The binder, an antibody Fv, covered two neighbouring areas of GrpE from the Bacteroidota/Chlorobiota group: a helical face mixing charged and small nonpolar side chains, and a patch of strands and loops. All structures were computed, and every change in binding was a model's prediction rather than a measurement.

Target: MTEREIPISDEKEEGMSEEQVKPEERSEHHEELAGVEHHVVEGVDHDAVVEMLEKRIQELEGENETLRDQRLRAIADLDNTRRRAEQDVMTTVQYANEGLLKKLLPIVDDFERSVESATEEQGTDPFVKGVAMIRSKLAKLLEEEGVERIEAVGQPFDVELHEAMMRQPSDKPEDIILTELEPGYTYKGKVIRHAKVIVSAGE

Starting design: VH: EVQLQQSGADLVKPGASVKLSCTASGFLFELYDIHWVKQRPEQGLEWIGRIRLYSLIAKYDPKFQGKATITTDTSSNTAYLQLSSLTSEDTAVYYCASAHIKTRGLMDYWGQGTSVTVSS VL: DIQMTQSPASLSASVGETVTITCRASGNISHRLAWYQQKQGKSPQLLVYSASILADGVPSRFSGSGSGTQYSLKINSLQPEDFGSYYCQHSYSLPYTFGGGTKLEIK

Computed backbone of the complex, before any changes:
């Protein structure tokens, strides 16, 4: 015959709380006692019940404090995660086109090279002017999106903007850029391609 | 070699507008920026703005926004400076100057200047 | 906007003297400074770019120097053809403002 004892929380019925029963494998007391049937409350000892309830309250208050701390920590972690995610989205939107723009630059280079290869006499040819206009429209679109050409020829070499491919003796001061081999560009202030240049070695 | 030919002198009344021209020759116009510079009688140089022919975008000194408009006709290798709502303070010589797109603000070639006189 | 303060506004000197004209920027312009010479009734001509580099055909008696916000143009052993007005201009950021100019007159 199996008896099931219902745990009693803070009920006031008969004034006895549930016992968080220890397994039989560990029976101190108690029970100890020829049988731990003392869960049945008759002749209640009020002082013993009060002490048991006070101990339980203290346990619950400790657990509540632990859960409160865990909750506050989880809220802080969530807020930090949300804040970081919002910042990541803003950065992604700001630079969303960088990859496409980098792939477009070689095409821009081809247009610029084609226009620069025209002779002065060809500079009035409607076809050459048409190609130059198309290139100009592309450059305008890029500039409006925040793509700017890095100025190189006649400027001092700057490792943040330029990549020196060779040094060449000249009548210009040392480290002055003599020739632009490949244009460089920034996108919204970030260098997306360094200008490839030849610099002066001096005399 | 860049050569810049500017339009002739102009005499205009207060409140009118004037459109000055600057025609480049001897090279491919679209590789350059065209700058406009003002010089009042016995005064210094003032940068008005420039048009980048590489991108067809004009930029201005804030002092000249609303006063000056820079445009271009690339088929004729010509840049224009339009001045509106003229006053006596607009009486000046106006220069155009060119800078190659590979340099920044380096104005190596200058036009001869156009004299604009605003008188009542 | 970066402003250019040029001094002196006027300078008298004799042939053979050495003169120095200064130009101060209201912010760092990182050597992006040019000097122009304008003779009476003529268009300006470029003398110096990138603060210290002589334009082609400019005599070696001209020299530019400076960094940051302080720049100068030095003319050694003045010649008769050097008299006129001189202007600095920065090209660091728009607008590309000029200095007020220096009129160099023969004494």
């Amino acid at each position: 015959m199996t008896e099931r004892e219902i745990p009693i929380s803070d009920e006031k019925e008969e004034g006895m709380s549930e016992e968080q029963v220890k397994p039989e494998e560990r029976s101190e007391h108690h029970e100890e006692l020829a049988g731990v049937e003392h869960h049945v409350v008759e002749g209640v000892d009020h002082d013993a019940v009060v002490e048991m309830l006070e101990k339980r309250i203290q346990e619950l208050e400790g657990e509540n404090e632990t859960l409160r701390d865990q909750r506050l920590r989880a809220i802080a972690d969530l807020d930090n995660t949300r804040r970081r995610a919002e910042q990541d989205v803003m950065t992604t939107v700001q630079y969303a086109n960088e990859g496409l723009l980098k792939k477009l630059l070689p095409i821009v280079d081809d247009f610029e090279r084609s226009v620069e290869s025209a002779t002065e006499e060809q500079g009035t040819d409607p076809f050459v002017k048409g190609v130059a206009m198309i290139r100009s429209k592309l450059a305008k679109l890029l500039e409006e999106e925040g793509v700017e050409r890095i100025e190189a020829v006649g400027q001092p070499f700057d490792v943040e903007l330029h990549e020196a491919m060779m040094r060449q003796p000249s009548d210009k001061p040392e480290d002055i850029i003599l020739t632009e081999l490949e244009p460089g560009y920034t996108y919204k202030g970030k260098v997306i391609r360094h200008a490839k240049v030849i610099v002066s070695a001096g005399e | 070699e860049v050569q810049l030919q500017q339009s002739g002198a102009d005499l205009v009344k207060p409140g009118a507008s004037v459109k000055l021209s600057c025609t480049a020759s001897g090279f491919l116009f679209e590789l350059y920026d065209i700058h406009w510079v003002k010089q009042r009688p016995e005064q210094g140089l003032e940068w008005i703005g420039r048009i980048r022919l590489y991108s067809l975008i004009a930029k201005y000194d804030p002092k000249f926004q609303g006063k000056a408009t820079i445009t271009t006709d690339t088929s004729s290798n010509t840049a224009y400076l339009q001045l509106s709502s003229l006053t006596s303070e607009d009486t000046a010589v106006y220069y155009c100057a060119s800078a190659h797109i590979k340099t920044r603000g380096l104005m190596d070639y200058w036009g001869q200047g156009t004299s604009v006189t605003v008188s009542s | 906007d970066i402003q250019m303060t040029q001094s002196p506004a006027s300078l008298s000197a004799s042939v053979g003297e050495t003169v120095t004209i200064t130009c101060r920027a209201s912010g760092n312009i990182s050597h992006r400074l040019a000097w122009y010479q304008q003779k009476q009734g003529k268009s300006p001509q470029l003398l110096v770019y990138s603060a210290s580099i002589l334009a082609d055909g400019v005599p070696s008696r001209f020299s530019g120097s400076g960094s940051g916000t302080q720049y100068s143009l030095k003319i050694n052993s003045l010649q008769p053809e050097d008299f006129g007005s001189y202007y600095c201009q920065h090209s660091y950021s728009l607008p590309y403002t000029f200095g007020g100019g220096t009129k160099l007159e023969i004494k």

Numbering runs sequentially along each chain, not by an antibody scheme, and binder residues are marked heavy or light. CDR-H1 and CDR-H2 lay on the helices, while CDR-H3 and the light chain reached the strands and loops. Each design was built on and compared with the best so far, the incumbent.

Predicted binding with light Ser50Arg worsened. The CDR-L2 serine had hydrogen-bonded to the backbone of target Gly154, and the variant could not be placed with confidence. A long, charged side chain probably fitted poorly so close to the target's main chain.

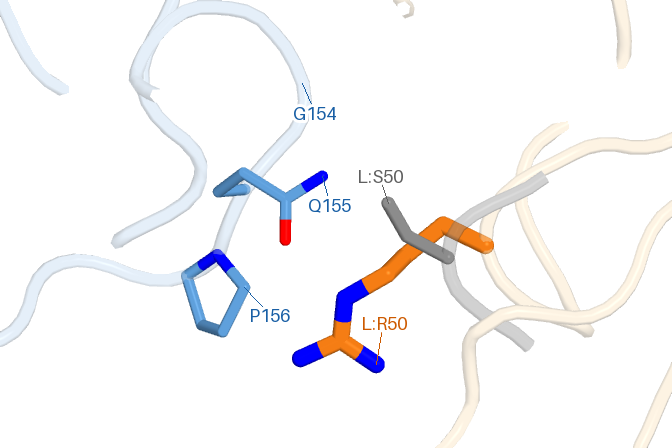
Light Ser50Arg near target Gly154, Gln155 and Pro156, with the old side chain gray, the new one orange and target residues blue. In every panel, a dashed line is a polar contact in that particular model; a bond that most other predictions lack is treated as absent in the text.

Swapping in heavy Lys102Arg left a much weaker predicted binder. This CDR-H3 lysine had formed a salt bridge with target Glu116 and held target Val153 through packing and a backbone hydrogen bond. No reliable pose emerged with arginine. The charge was unchanged, so the bulkier tip may have been at fault, particularly with the positive target Arg149 close by.

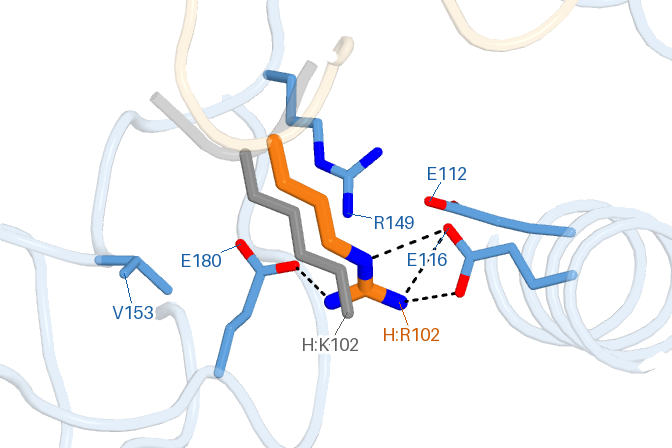
Heavy Lys102Arg among target Glu112, Glu116, Arg149, Val153 and Glu180.

When heavy Tyr54Lys was introduced, modelled binding weakened sharply. The CDR-H2 tyrosine had rested against target Arg135 and Ala139 and hydrogen-bonded to target Glu112, Tyr185 and, through backbone, Ser136. The variant's position was uncertain, plausibly because a flexible lysine could not replace the ring's broad packing surface.

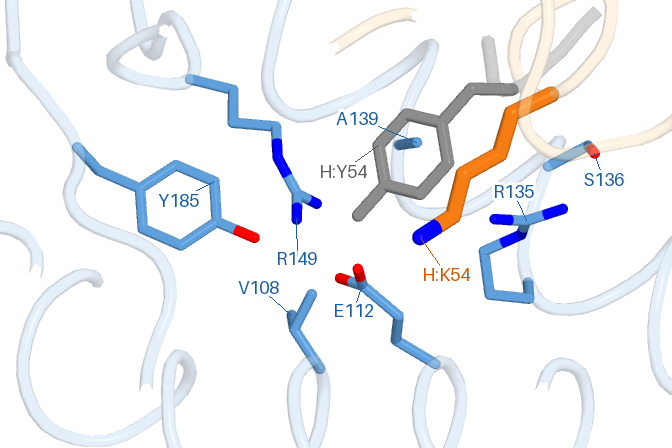
Heavy Tyr54Lys laid onto the earlier pose, near target Glu112, Arg135, Ala139 and Tyr185.

Once heavy Glu30Gln/Arg52Asn was made, the expected grip was far looser than the incumbent's. Heavy Glu30 had paired with target Lys129, packed against target Ala132 and made a backbone hydrogen bond to target Arg135, whereas heavy Arg52 had only grazed target Glu143. Both charges were removed together and no dependable complex resulted, so neither substitution could be singled out.

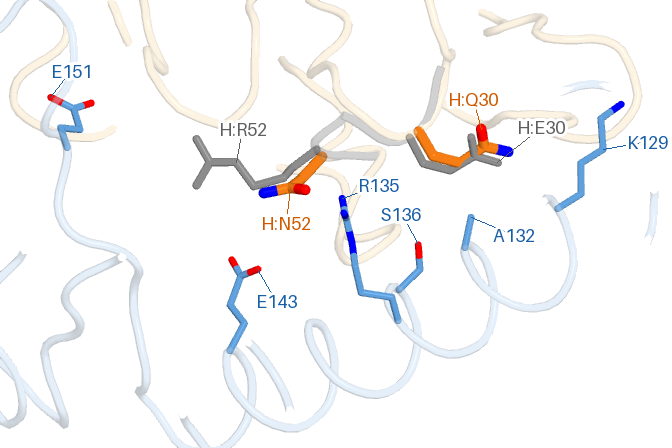
Heavy Glu30Gln/Arg52Asn with target Lys129, Ala132, Arg135 and Glu143.

Computed binding after heavy Leu53Gln remained comparable. Both residues made the same backbone hydrogen bond to target Ser136, which probably explained why a polar side chain was tolerated. Elsewhere, heavy Leu28 lost its packing against target Val115. The starting design remained the incumbent.

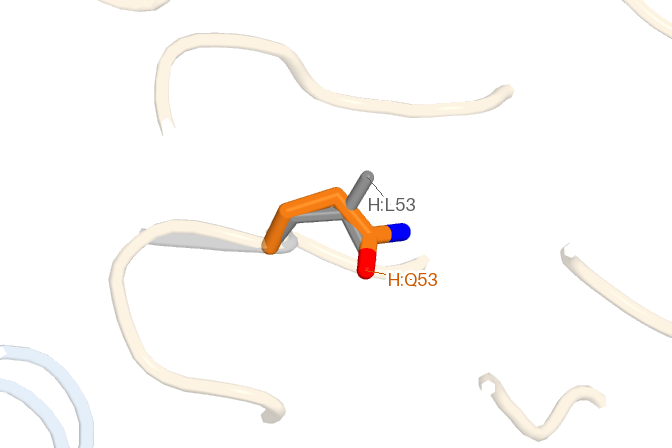
Heavy Leu53Gln, with no target residue close enough to be drawn.

Predicted binding with heavy Lys102Arg/light Ile53Leu worsened greatly. The lysine had engaged target Glu116 and Val153, and the isoleucine had lain against target Lys172, Pro173 and Ile176. The variant had no trustworthy pose. Since the arginine alone had caused a large loss, little could be learned about the leucine.

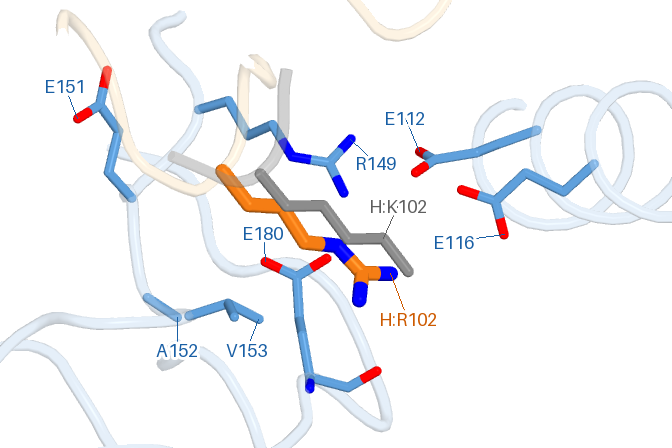
Heavy Lys102Arg laid onto the earlier pose, near target Glu116, Arg149 and Val153.

Swapping in heavy Tyr54Phe/Ile57Met gave a far weaker binder in the model. Phenylalanine kept the ring but lacked the hydroxyl for bonding to target Glu112 and Tyr185. Methionine replaced a branched side chain that had packed along target Lys140 and Glu143 with a more flexible one. Either could have caused the loss of a well-defined pose.

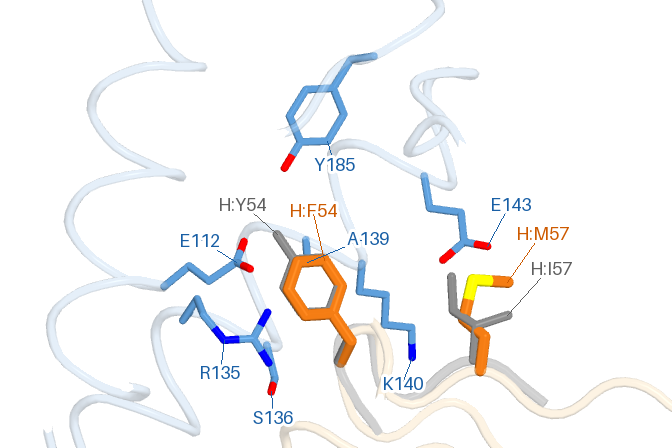
Heavy Tyr54Phe/Ile57Met with target Glu112, Arg135, Lys140, Glu143 and Tyr185.

With light Ile53Thr introduced, predicted binding weakened. The isoleucine's packing on target Lys172, Pro173 and Ile176 gave way to an uncertain placement. Threonine is also branched near the backbone, but its hydroxyl probably suited the nonpolar proline and isoleucine poorly.

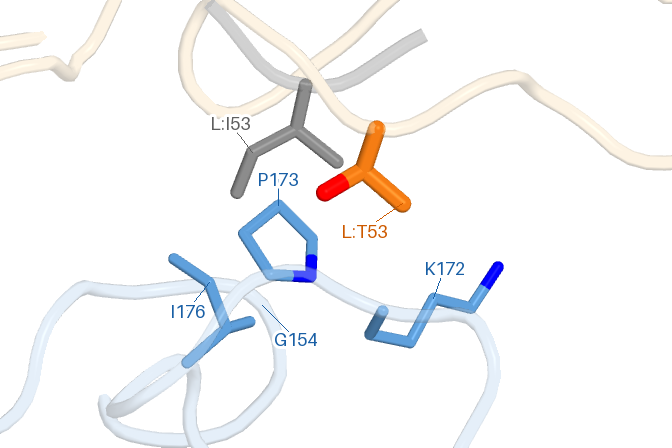
Light Ile53Thr beside target Gly154, Lys172, Pro173 and Ile176.

Once heavy Leu31Gln was made, the binder was expected to grip more tightly than the incumbent. The CDR-H1 leucine had packed against target Val115 and Glu116. Glutamine kept the valine contact and added a hydrogen bond to target Arg135, suggesting that an amide made better use of this largely charged neighbourhood. This design became the incumbent.

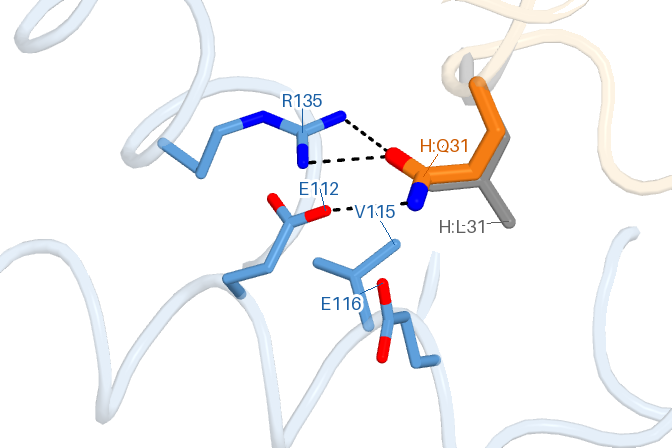
Heavy Leu31Gln among target Glu112, Val115, Glu116 and Arg135.

Modelled binding after heavy Gly26Pro/light Asp56Leu deteriorated severely. The glycine had merely brushed target Glu120 and the aspartate had no consistent partner, so direct contacts did not explain why the pose became unreliable. Proline may have constrained CDR-H1, but it was not tested alone.

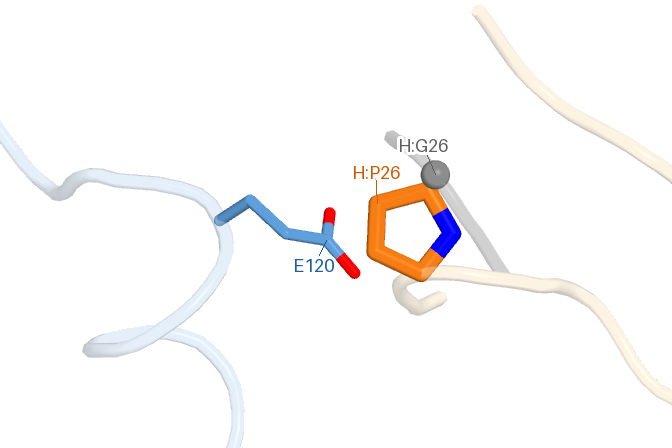
Heavy Gly26Pro laid onto the earlier pose, near target Glu120.

Predicted binding with heavy Leu53Val/Ser55Leu fell steeply. Heavy Leu53 had made its backbone bond to target Ser136, while heavy Ser55 had sat against target Ala139 and hydrogen-bonded to target Glu143. The variant could not be docked convincingly. Losing the small hydroxyl side chain was a plausible cause, although the valine could also have disturbed the loop.

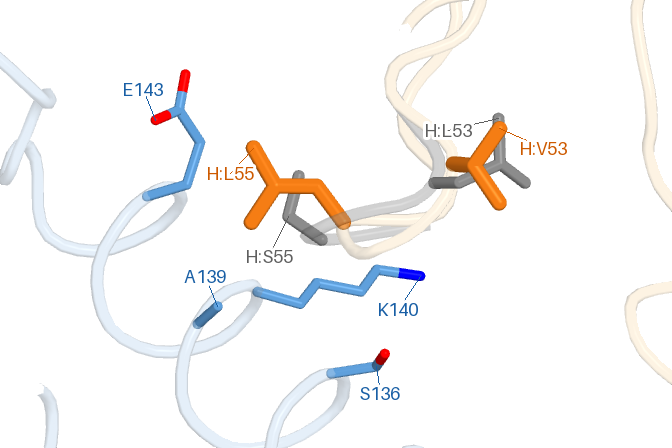
Heavy Leu53Val/Ser55Leu with target Ser136, Ala139, Lys140 and Glu143.

Swapping in heavy Glu30Phe left an about equally good predicted binder. The salt bridge to target Lys129 was replaced by ring packing against that lysine, and the contacts with target Ala132 and Arg135 persisted. Heavy Ser75 also gained a backbone hydrogen bond to target Lys129. These contacts apparently compensated for the missing charge, and the incumbent stayed.

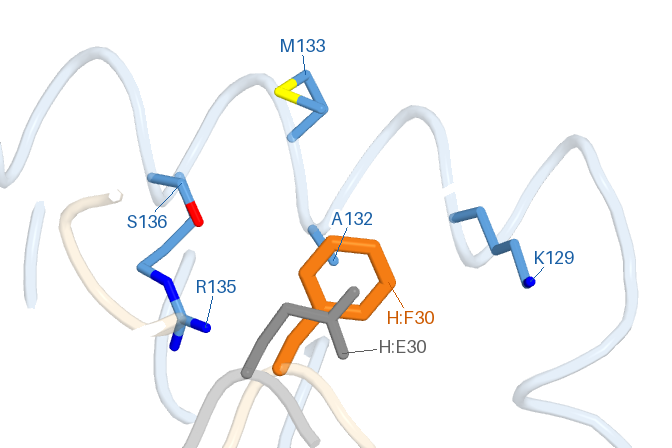
Heavy Glu30Phe near target Lys129, Ala132, Met133 and Arg135.

When heavy Tyr54Glu was introduced, computed binding weakened drastically. In the incumbent, the tyrosine had packed on target Arg135 and Ala139 and kept its backbone bond to target Ser136. Glutamate yielded no credible pose despite the nearby arginine. With both charges having fared badly, the site appeared to need the tyrosine's bulk and shape more than an ion pair.

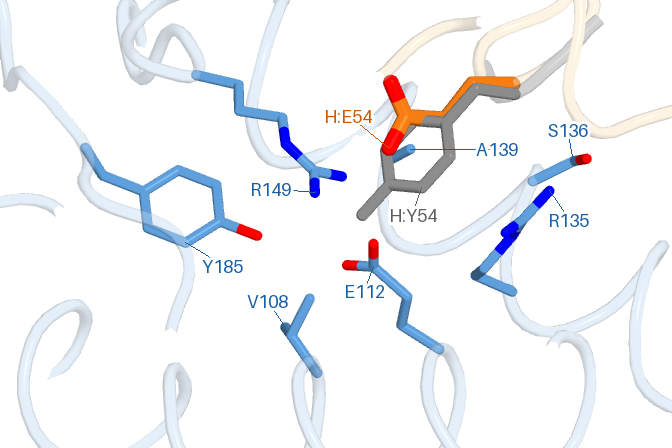
Heavy Tyr54Glu near target Glu112, Arg135, Ala139, Arg149 and Tyr185.

Once light Ile53Val was made, the predicted grip was tighter than the incumbent's. Both side chains packed against target Pro173 and Ile176, so the contacts did not account for the gain. Valine is nearly the same shape as threonine, which suggested that the earlier loss came from polarity rather than smaller size. The substitution was carried forward with heavy Leu31Gln.

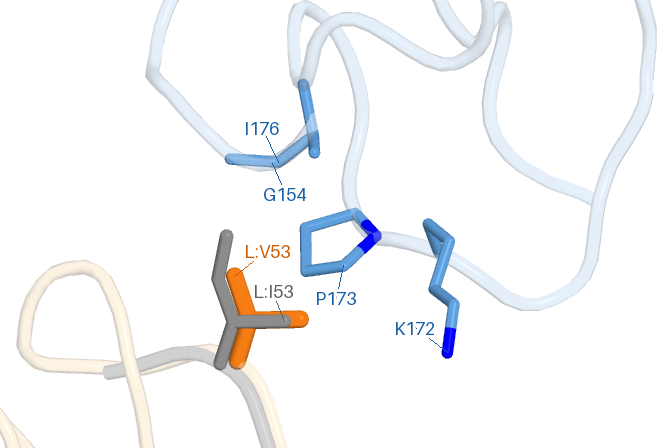
Light Ile53Val beside target Gly154, Lys172, Pro173 and Ile176.

Modelled binding after heavy Gly26Phe/Arg104Leu improved. The glycine's faint contact with target Glu120 disappeared and the phenylalanine found no stable partner, but neighbouring heavy Phe27 now packed against target Glu120 and Gly123. The arginine had lain against target Arg149 and Glu151 and bonded to the backbone of the former, whereas leucine only skimmed target Glu151 and Gln155. Heavy Tyr54 gained a hydrogen bond to target Arg149, while heavy Gln31 lost its packing on target Val115, and heavy Lys102 its packing on target Val153 and Glu180. The benefit seemed to come from a resettling of the interface and could not be assigned to either substitution. Both were kept.

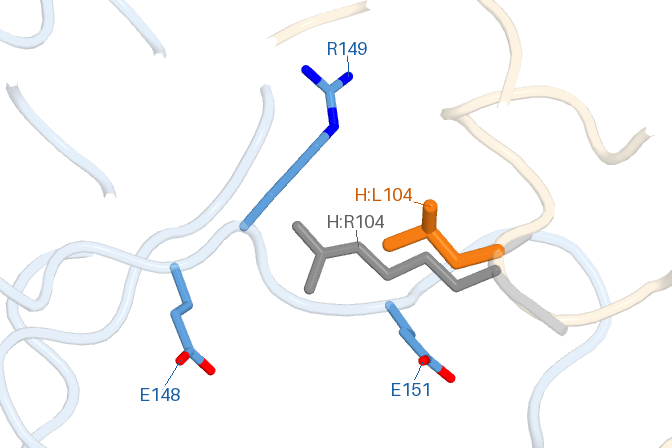
Heavy Arg104Leu near target Glu148, Arg149 and Glu151.

That design was the best overall. It carried heavy Gly26Phe/Leu31Gln/Arg104Leu and light Ile53Val, had a confidently modelled interface, and was predicted to bind far better than the start.

Final design: VH: EVQLQQSGADLVKPGASVKLSCTASFFLFEQYDIHWVKQRPEQGLEWIGRIRLYSLIAKYDPKFQGKATITTDTSSNTAYLQLSSLTSEDTAVYYCASAHIKTLGLMDYWGQGTSVTVSS VL: DIQMTQSPASLSASVGETVTITCRASGNISHRLAWYQQKQGKSPQLLVYSASVLADGVPSRFSGSGSGTQYSLKINSLQPEDFGSYYCQHSYSLPYTFGGGTKLEIK

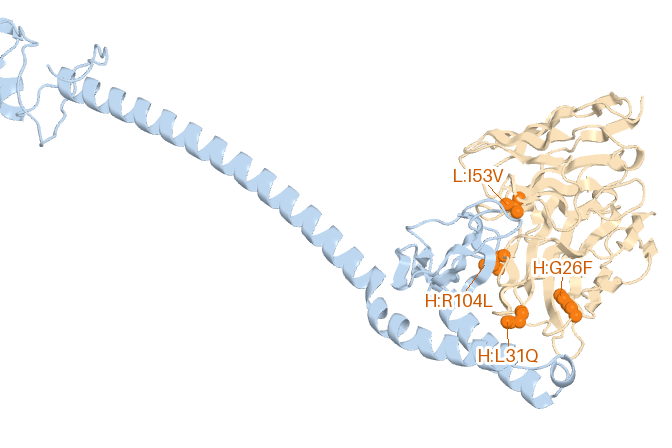
The whole final complex, with the target pale blue, the binder pale orange and side chains that differ from the start as orange spheres.

On the helical face, the predictions favored tyrosine at heavy 54 against target Arg135 and Ala139, and glutamine at heavy 31, which ended up hydrogen-bonded to target Glu112 and Arg135. Heavy Phe27, Leu28, Leu56 and Ile57 supplied nonpolar packing, and the small heavy Ser55 bonded to target Glu143. Heavy 30 accepted glutamate or phenylalanine against target Lys129, and heavy 53 accepted leucine or glutamine.

Toward the strands and loops, they favored lysine at heavy 102 for target Glu116 and Val153, serine at light 50 beside target Gly154, and a compact nonpolar valine at light 53 on target Pro173 and Ile176. Light Arg32 and Asp56 added salt bridges to target Glu151 and Lys172. Phenylalanine at heavy 26 and leucine at heavy 104 were supported only as a pair. The predictions argued against either charge at heavy 54, arginine at heavy 102 or light 50, and polar threonine at light 53.